The surface this antibody covered lies mostly along a helix near the C-terminal end of a bacterial DUF559 domain-containing protein. That helix mixes charged and hydrophobic side chains, and a neighboring strand and several loops complete the site. Everything described here was computed, from the structures to the direction of each change in binding, and none of it was confirmed by measurement.

Target sequence: MVSAEIILWSRLKNKQLKGLKFRRQYSIGNFVVDFYCPEFKLVIELDGMTHDNSENKDIKRQEFIESFGIKCLRFTNNNIYKELDKVLEFILNTLPPRPSATPPCKGGDK

Starting antibody Fv: VH: EVQLVESGGGVVQPGGSLRLSCAASGFTLSINRMHWVRQAPGKGLEWVSVISSVDDSTYYADSVKGRFSISRDDSKNSLYLQMNSLRTEDTALYYCAKLFFPFHPGGISPSPYLDVWGQGTTVTVSS VL: QSVLTQPPSASGTPGQRVTISCSGSSSNSEKLPINWYQQLPGTAPKLLIYSNNKRPSGVPDRFSGSKSGTSASLAISGLQSEDEADYYCAAFDFSTGGVFGGGTKLTVL

Predicted complex (target, then binder):
């Protein structure tokens, strides 16, 4: 079974999702996040394992990351396995609107 | 203030072509799944086509597949339906509509539904 | 594609409870939730019920929905003259589109 992280990366890499640049395994302070989009300061995390959700640890991690003005989204592995297109559209709808009249640069750059 | 306005309808002979337009305001069309739905006179609603927000994939009802083409122009915030090889049974009021999906990460998501509809544009295919 | 079958008409008097059925095939209709739309004369459809039994904001609670297996039902209690309209059930797959029922014309007597 291909991991949820690899599946999501296959749809985010190379600016495939509406020209957004994502980085994998990005460091924010002492934490490594699954995916990060610098343009919009957006972190995406996959909950790769069922855990009891120690609320204080997850809350503290998220509060720390958000203290840098970074928005965090968290998805389950089942969201990726079963609802990937919804995940991708949800990511897009979370971002501020882009100017619709801006032409792409030569070579397909945003 | 969210609005969809269709245009481009008219009268055309069988075998002809017509291009419908749908202008969106109050939201960004390119990041939403957009649909065409039609309604023949005195008949019910029939789903026609959808274009994906994430990769521009398109899907069509069997009744129009191979004849109709959905597209969008992000710079004009507009959706299009190119209709070729028109038949009398394509006579209908054509609506564009925006899909809403109440996605709930980590839970069971409610069903998607078409939340914003235009007023429609009429296509008449007759000899 | 699945077919959603509705009765072509229904009627009731003010104050009564009316139900409108929606029957589908055993394949997609068992798995996809049912939405219901109201279409008043000369207007675009309006969502009444989504996800079988959920009401969007602004829809009166006298409208309710249910689904069991391949059968779904829209119920209208306390029927009012303004409820005279066409009603459609629908099933939408997020990725590939959907299907509408044939519609039910509700007459308020």

Antibody residues carry H: for the heavy chain or L: for the light chain, and residues without a prefix belong to the target. Numbering runs sequentially along each chain shown.

Trial 1 made the substitution L:F94L in CDR-L3, where the phenylalanine had rested against D85, K86 and E89 on the helix. This variant was predicted to bind less tightly than the starting design, so the phenylalanine stayed. The variant could not be placed reliably on the target, which left its contacts unknown. A flat ring may simply have covered the carbon stems of those charged side chains better than a leucine could.

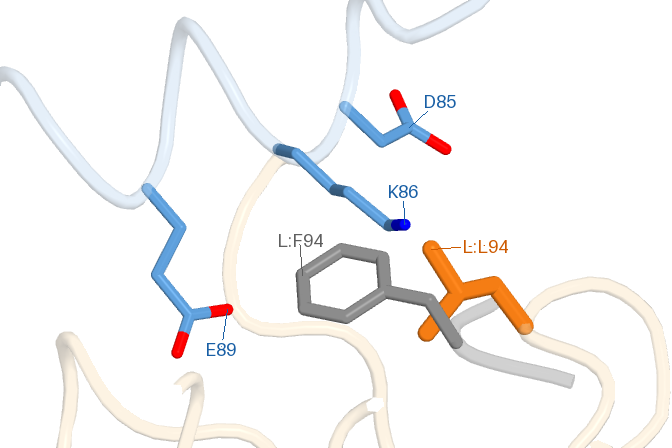
L:F94L overlaid on the earlier design's pose near D85, K86 and E89, with the old side chain in gray, the new one in orange and target residues in blue. Each close-up shows one of several predicted models, with close polar atoms joined by dashes; the text counts only contacts that most of the models share.

Trial 2 introduced H:I31Y in CDR-H1, replacing an isoleucine that sat against L92 and N93 at the end of the helix. Following the substitution, the modelled complex showed improved binding, and it became the best design so far. The tyrosine kept L92 and also reached K18 and L95, both in loops. The antibody shifted, giving up hydrogen bonds from the H:S30 backbone to K18 and from H:S53 to E89, along with the salt bridge between H:R33 and D85. The broader packing of the ring apparently outweighed those polar losses.

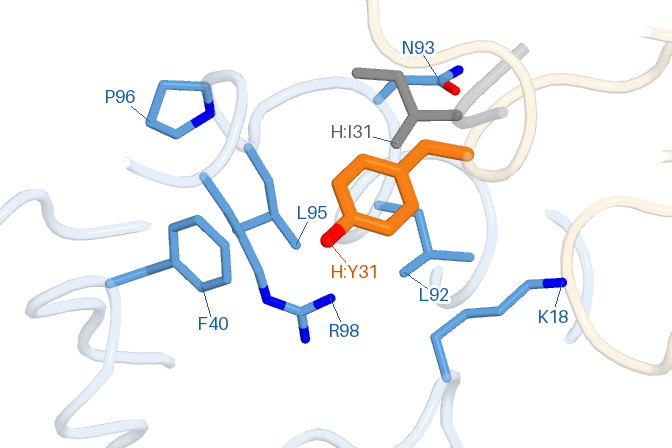
H:I31Y among target residues including K18, L92, N93, L95 and R98.

Trial 3 paired H:S53V with H:D56G in CDR-H2. The serine had made a backbone hydrogen bond to K18, and the aspartate had formed a salt bridge with the same lysine. Together the substitutions left the predicted hold on the target tighter, and both were carried forward. The valine kept the backbone bond and added packing against E89, while the glycine made no lasting contact. Elsewhere, H:Y31 gained a backbone hydrogen bond to N93, and H:V54 came away from L88 and E89. Exposed salt bridges often contribute little because water competes for the charges, which may have made this one affordable to lose, but neither substitution could be credited alone.

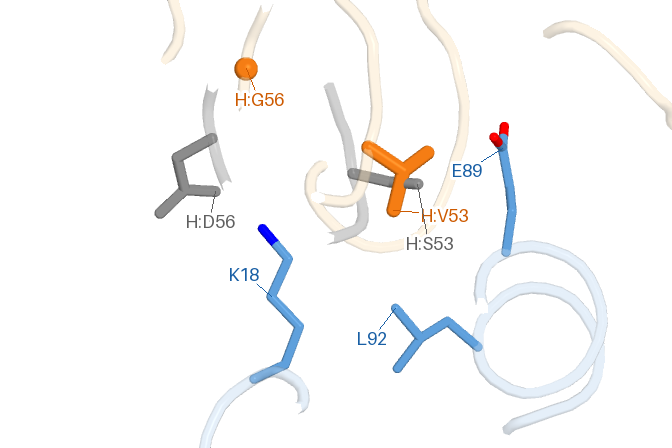
H:S53V and H:D56G with target residues K18, E89 and L92.

Trial 4 moved to CDR-H3 with H:P102S and H:F103I. The proline had no consistent contact with the target, whereas the phenylalanine lay against F75, N79, K86, V87 and F90. Checked in silico, the pair looked like an upgrade, and it joined the best design so far. The isoleucine held the same largely hydrophobic patch apart from N79, the serine grazed K86 and F90, and neighboring H:F101 gained contact with N93. A more compact side chain may have fitted the patch better, or removing the proline may have let the loop settle.

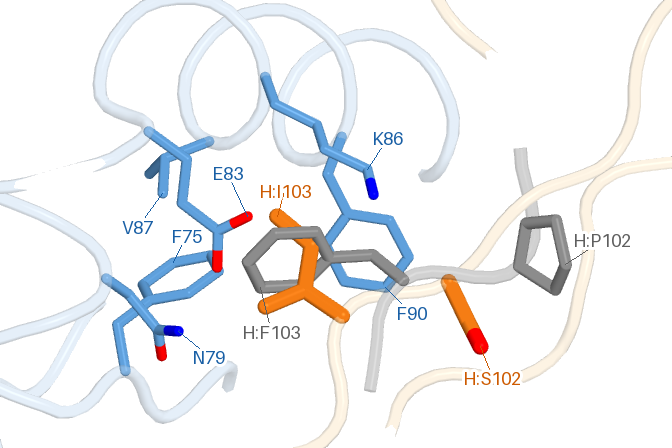
H:P102S and H:F103I beside target residues F75, N79, E83, K86, V87 and F90.

Trial 5 restored two starting residues through H:Y31I and H:I103F. By then the tyrosine was packing against K18, L92 and L95 and hydrogen bonding to R98, in addition to its backbone bond with N93. The isoleucine touched F75, K86, V87 and F90. This variant was predicted to bind far less tightly than the best design so far and was dropped. In a shifted pose, H:I31 retained only L92 and the N93 backbone bond, while H:F103 added N79 and E83. The extra reach in CDR-H3 did not rescue the design, and losing the tyrosine's contacts was a plausible part of the cost.

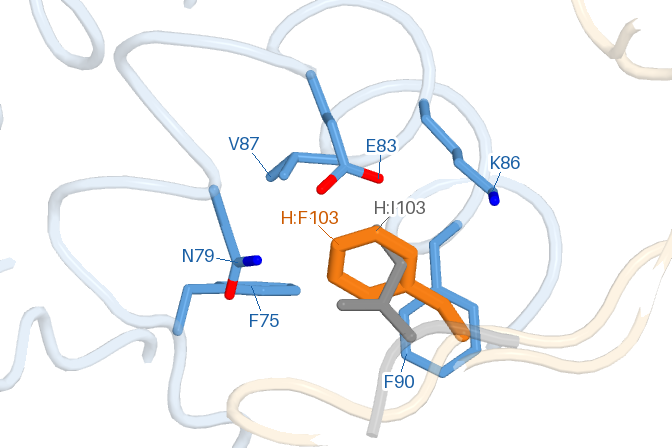
H:I103F with target residues F75, N79, E83, K86, V87 and F90.

Trial 6 combined H:G26S and H:S30Y in CDR-H1, where the glycine had only brushed P97 and the serine had only brushed K18. After these substitutions, the computed complex showed impaired binding, and neither was kept. H:S26 remained at the margin of P97, while H:Y30 packed against K18 and hydrogen bonded to it. Those contacts did not explain the decline. One possibility was that the loop needed the backbone freedom of glycine.

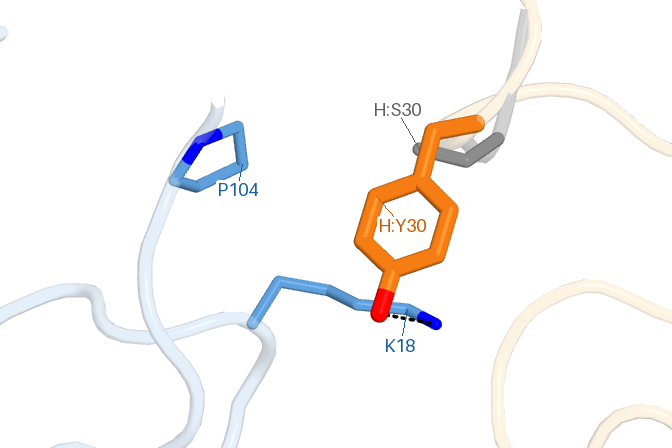
H:S30Y with the target's K18 and P104.

Trial 7 exchanged two aromatic residues through H:Y31R and H:F101L. The tyrosine had spanned K18, L92, N93, L95 and R98, and the phenylalanine had lain along K86, E89, F90 and N93. The pair left the antibody's predicted grip far looser and was discarded. No dependable pose emerged, so any explanation was tentative. Arginine would have brought positive charge near K18 and R98, and leucine would have offered the helix less surface.

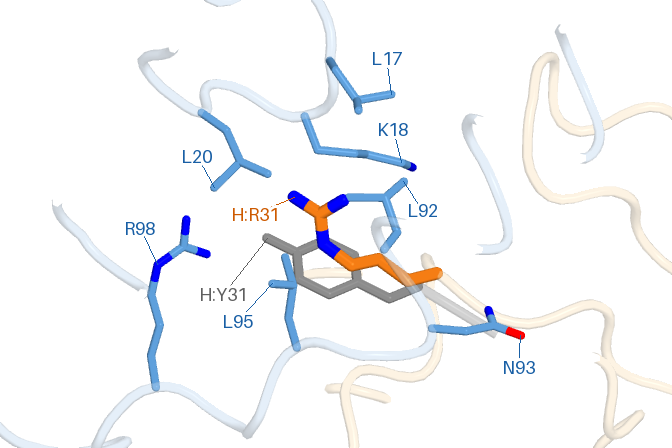
H:Y31R overlaid on the earlier design's pose, near target residues including K18, L92, N93, L95 and R98.

Trial 8 tested H:V53P, at the valine that packed against E89 and made a backbone hydrogen bond to K18. In silico it looked like a downgrade, and the valine stayed. Proline preserved both interactions and added L92, and new hydrogen bonds formed from the H:S30 backbone to K18 and from H:S52 to E89. However, the antibody shifted, H:Y31 lost its backbone bond to N93, and H:I103 lost K86 and V87. Local gains seemed to have come at the expense of more valuable contacts in other loops.

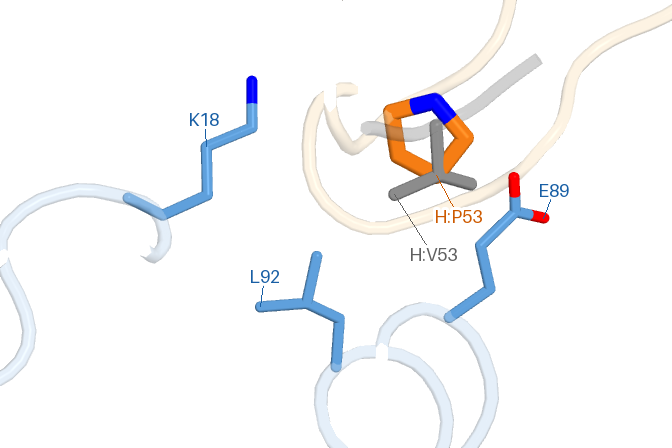
H:V53P beside target residues K18, E89 and L92.

Trial 9 brought back two starting residues with H:G56D and H:S102P. The glycine had no persistent partner on the target, and the serine only skimmed K86 and F90. The variant was predicted to bind far less tightly than the best design so far, which was retained. The aspartate recovered its salt bridge to K18, but the proline made no stable contact, the pose moved, and H:I103 again lost K86 and V87. Proline may have constrained the loop and unseated its neighbor, although the aspartate's share could not be separated out.

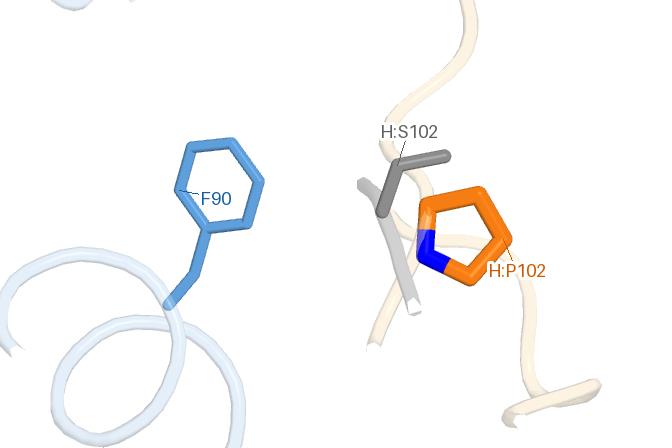
H:S102P next to target residue F90.

Trial 10 made the substitution H:S52N in CDR-H2, at a serine in faint contact with E89. Following the change, the modelled complex showed weaker binding, so the serine remained. The asparagine found no regular partner, though H:V54 regained packing against E89. The contacts offered no clear reason, but a larger side chain may have fitted less comfortably within the loop.

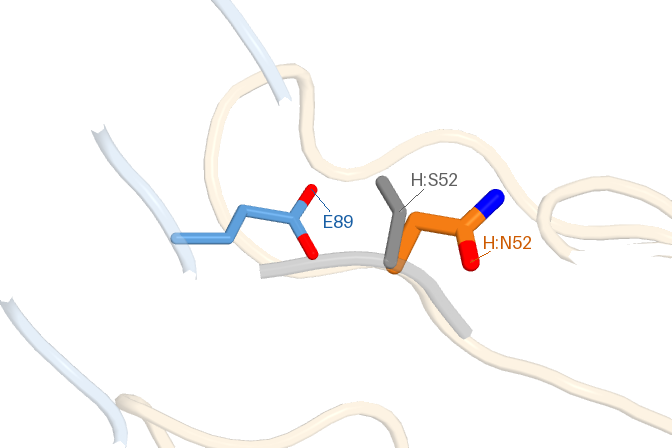
H:S52N next to target residue E89.

Trial 11 used H:F101Y to add a hydroxyl to the ring that lay against K86, E89, F90 and N93. This left the computed hold on the target looser, and the phenylalanine was kept. The tyrosine only grazed K86, F90 and N93 and no longer packed against E89. A hydroxyl needs room and either water or a hydrogen-bonding partner, so it probably kept the ring from sitting close to the helix.

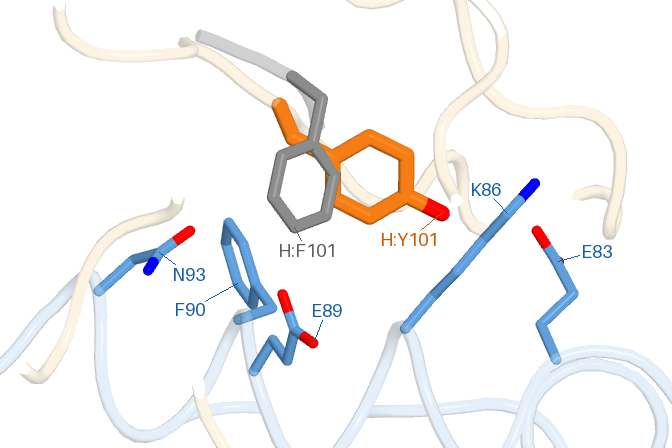
H:F101Y with target residues E83, K86, E89, F90 and N93.

Trial 12 made the single substitution H:Y31V, removing the side chain that packed against K18, L92 and L95 and hydrogen bonded to R98. Checked computationally, it looked like a large downgrade and was set aside. Valine kept only L92 and the backbone bond to N93, just as isoleucine had in trial 5, and a new backbone hydrogen bond between H:V53 and E89 did not compensate. With no second substitution involved, the result suggested that this position needed enough reach to engage the loops beyond the helix.

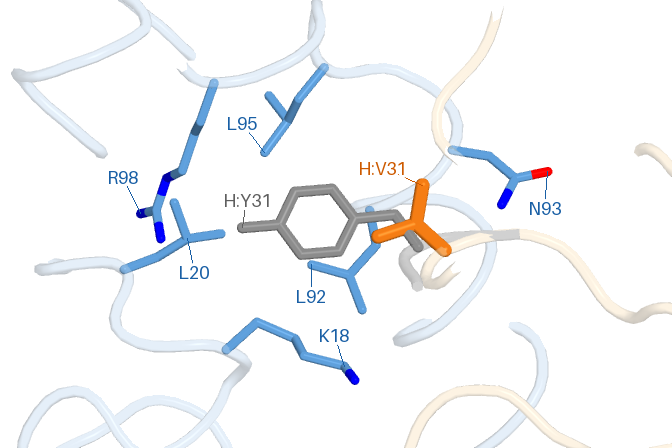
H:Y31V among target residues K18, L20, L92, N93, L95 and R98.

Trial 13 tried H:S102A, at the serine that lightly touched K86 and F90. This variant was predicted to bind about as tightly as the best design so far, which kept its serine. Alanine made the same glancing contacts, so the hydroxyl appeared dispensable. If this position mattered in trials 4 and 9, the presence or absence of proline was the likelier cause.

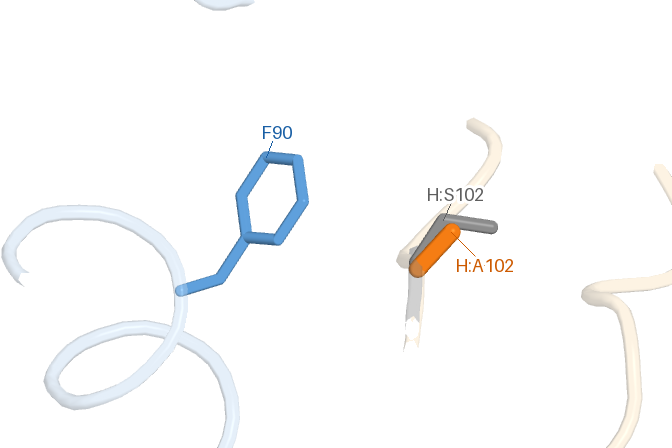
H:S102A beside target residue F90.

Trial 14 introduced H:N32L in CDR-H1, where the asparagine had just reached N93. Following the substitution, the modelled complex showed greatly impaired binding, and the leucine was not adopted. It did pack against N93, so the target contacts did not account for the drop. The polar asparagine may have helped shape the loop that presented H:Y31.

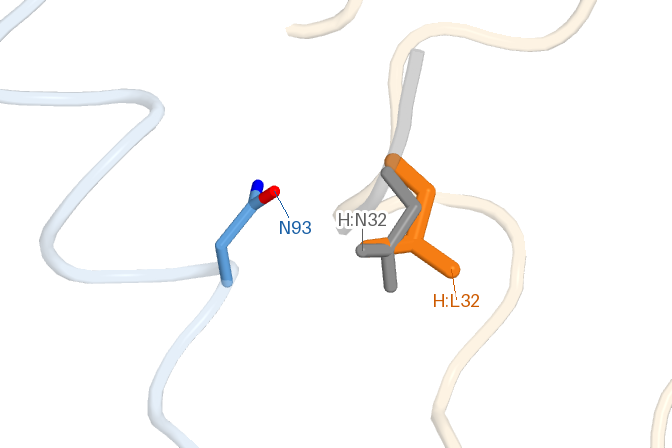
H:N32L beside target residue N93.

Trial 15 tested H:I103T, at the isoleucine nestled against F75, K86, V87 and F90. The substitution left the predicted hold far looser, and the isoleucine stayed. Threonine kept contact with F90 alone. It branches like isoleucine but is shorter and carries a hydroxyl, so it probably underfilled the hydrophobic patch while placing a polar group beside it.

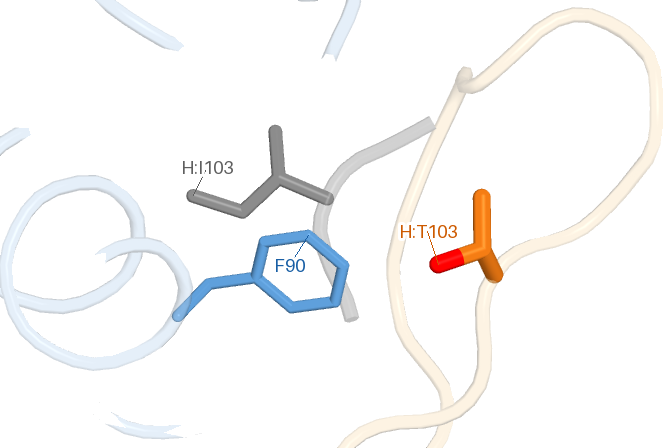
H:I103T near target residue F90, with the old binder overlaid on the new pose.

Trial 16 placed histidines in CDR-H1 and CDR-H3 through H:N32H and H:G106H. The old residues had made only slight contact, the asparagine with N93 and the glycine with T76. In silico the pair looked like a wash, and neither was carried forward. H:H32 packed against N93, and H:H106 formed a hydrogen bond to D47. A polar histidine may have replaced H:N32 more comfortably than leucine had, or a loss at one position may have cancelled a gain at the other.

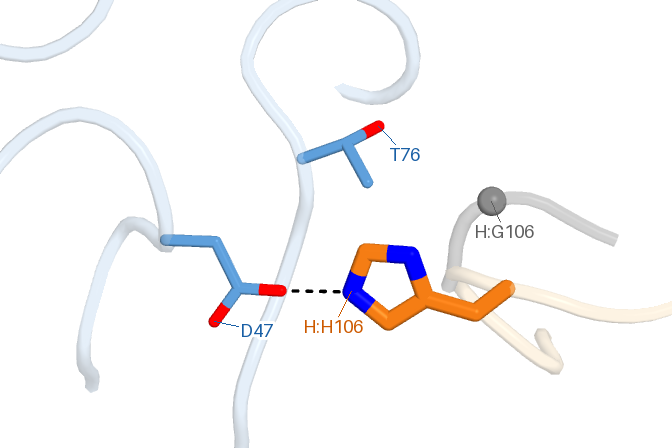
H:G106H with target residues D47 and T76.

Trial 17 combined H:Y31F with H:I103D. The tyrosine had packed against K18, L92 and L95 and bonded to N93 and R98, while the isoleucine had covered F75, K86, V87 and F90. This variant was predicted to bind far less tightly than the best design so far and was rejected. Phenylalanine preserved the ring packing but lost the hydrogen bonds, and aspartate merely skimmed F90. The pose shifted, bringing some new packing elsewhere but separating H:F101 from K86. Given the threonine result, a charge at the hydrophobic patch was the likelier cause, though the missing hydroxyl could have contributed.

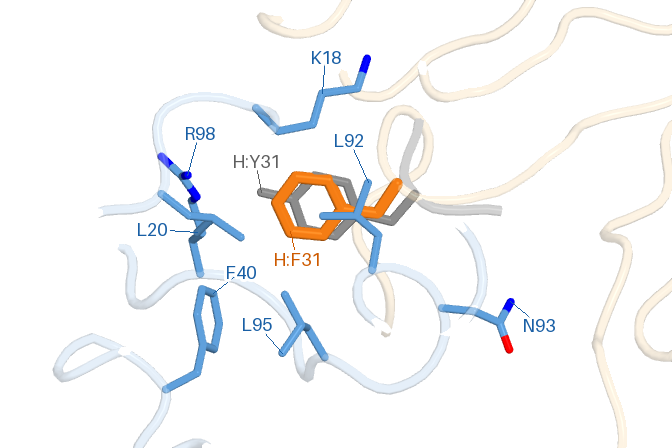
H:Y31F among target residues including K18, L92, N93, L95 and R98.

The best design overall was the one from trial 4, carrying H:I31Y, H:S53V, H:D56G, H:P102S and H:F103I with an unchanged light chain. It was predicted to bind far better than the starting antibody, and its interface was modelled with confidence.

Final design: VH: EVQLVESGGGVVQPGGSLRLSCAASGFTLSYNRMHWVRQAPGKGLEWVSVISVVDGSTYYADSVKGRFSISRDDSKNSLYLQMNSLRTEDTALYYCAKLFFSIHPGGISPSPYLDVWGQGTTVTVSS VL: QSVLTQPPSASGTPGQRVTISCSGSSSNSEKLPINWYQQLPGTAPKLLIYSNNKRPSGVPDRFSGSKSGTSASLAISGLQSEDEADYYCAAFDFSTGGVFGGGTKLTVL

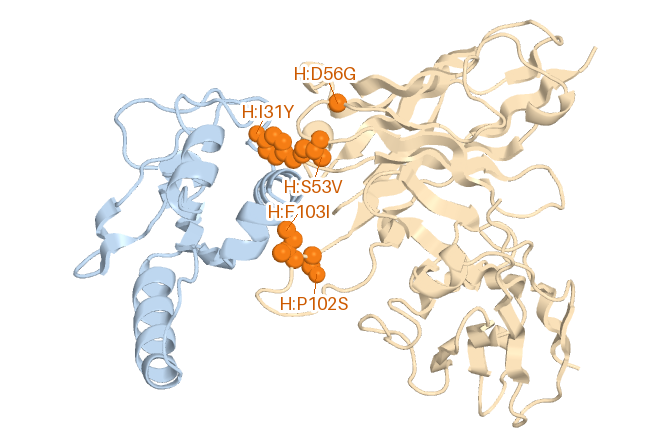
The whole final complex, with the target in pale blue, the antibody in pale orange and the side chains that differ from the start as orange spheres.

The predictions favored a binder that packed closely along the helix and reached the loops at its end. At H:31 that meant tyrosine, with its ring against K18, L92 and L95 and a hydrogen bond to R98. At H:101 it meant phenylalanine lying along K86, E89, F90 and N93, and at H:103 a hydrophobic side chain, isoleucine in the best design, against F75, K86, V87 and F90. Support came from H:V53 at K18 and E89, the ring of L:F94 on K86, and a salt bridge to E89 from H:R33, which was never varied. Either serine or alanine suited H:102.

The predictions disfavored short branched side chains at H:31, added polarity at H:101 or H:103, leucine at H:32 or L:94, and asparagine at H:52. Proline fared poorly at H:53 and was suspect at H:102. New hydrogen bonds or salt bridges around K18 were no guarantee of better predicted binding, especially when the antibody shifted and H:I103 lost part of its hydrophobic patch.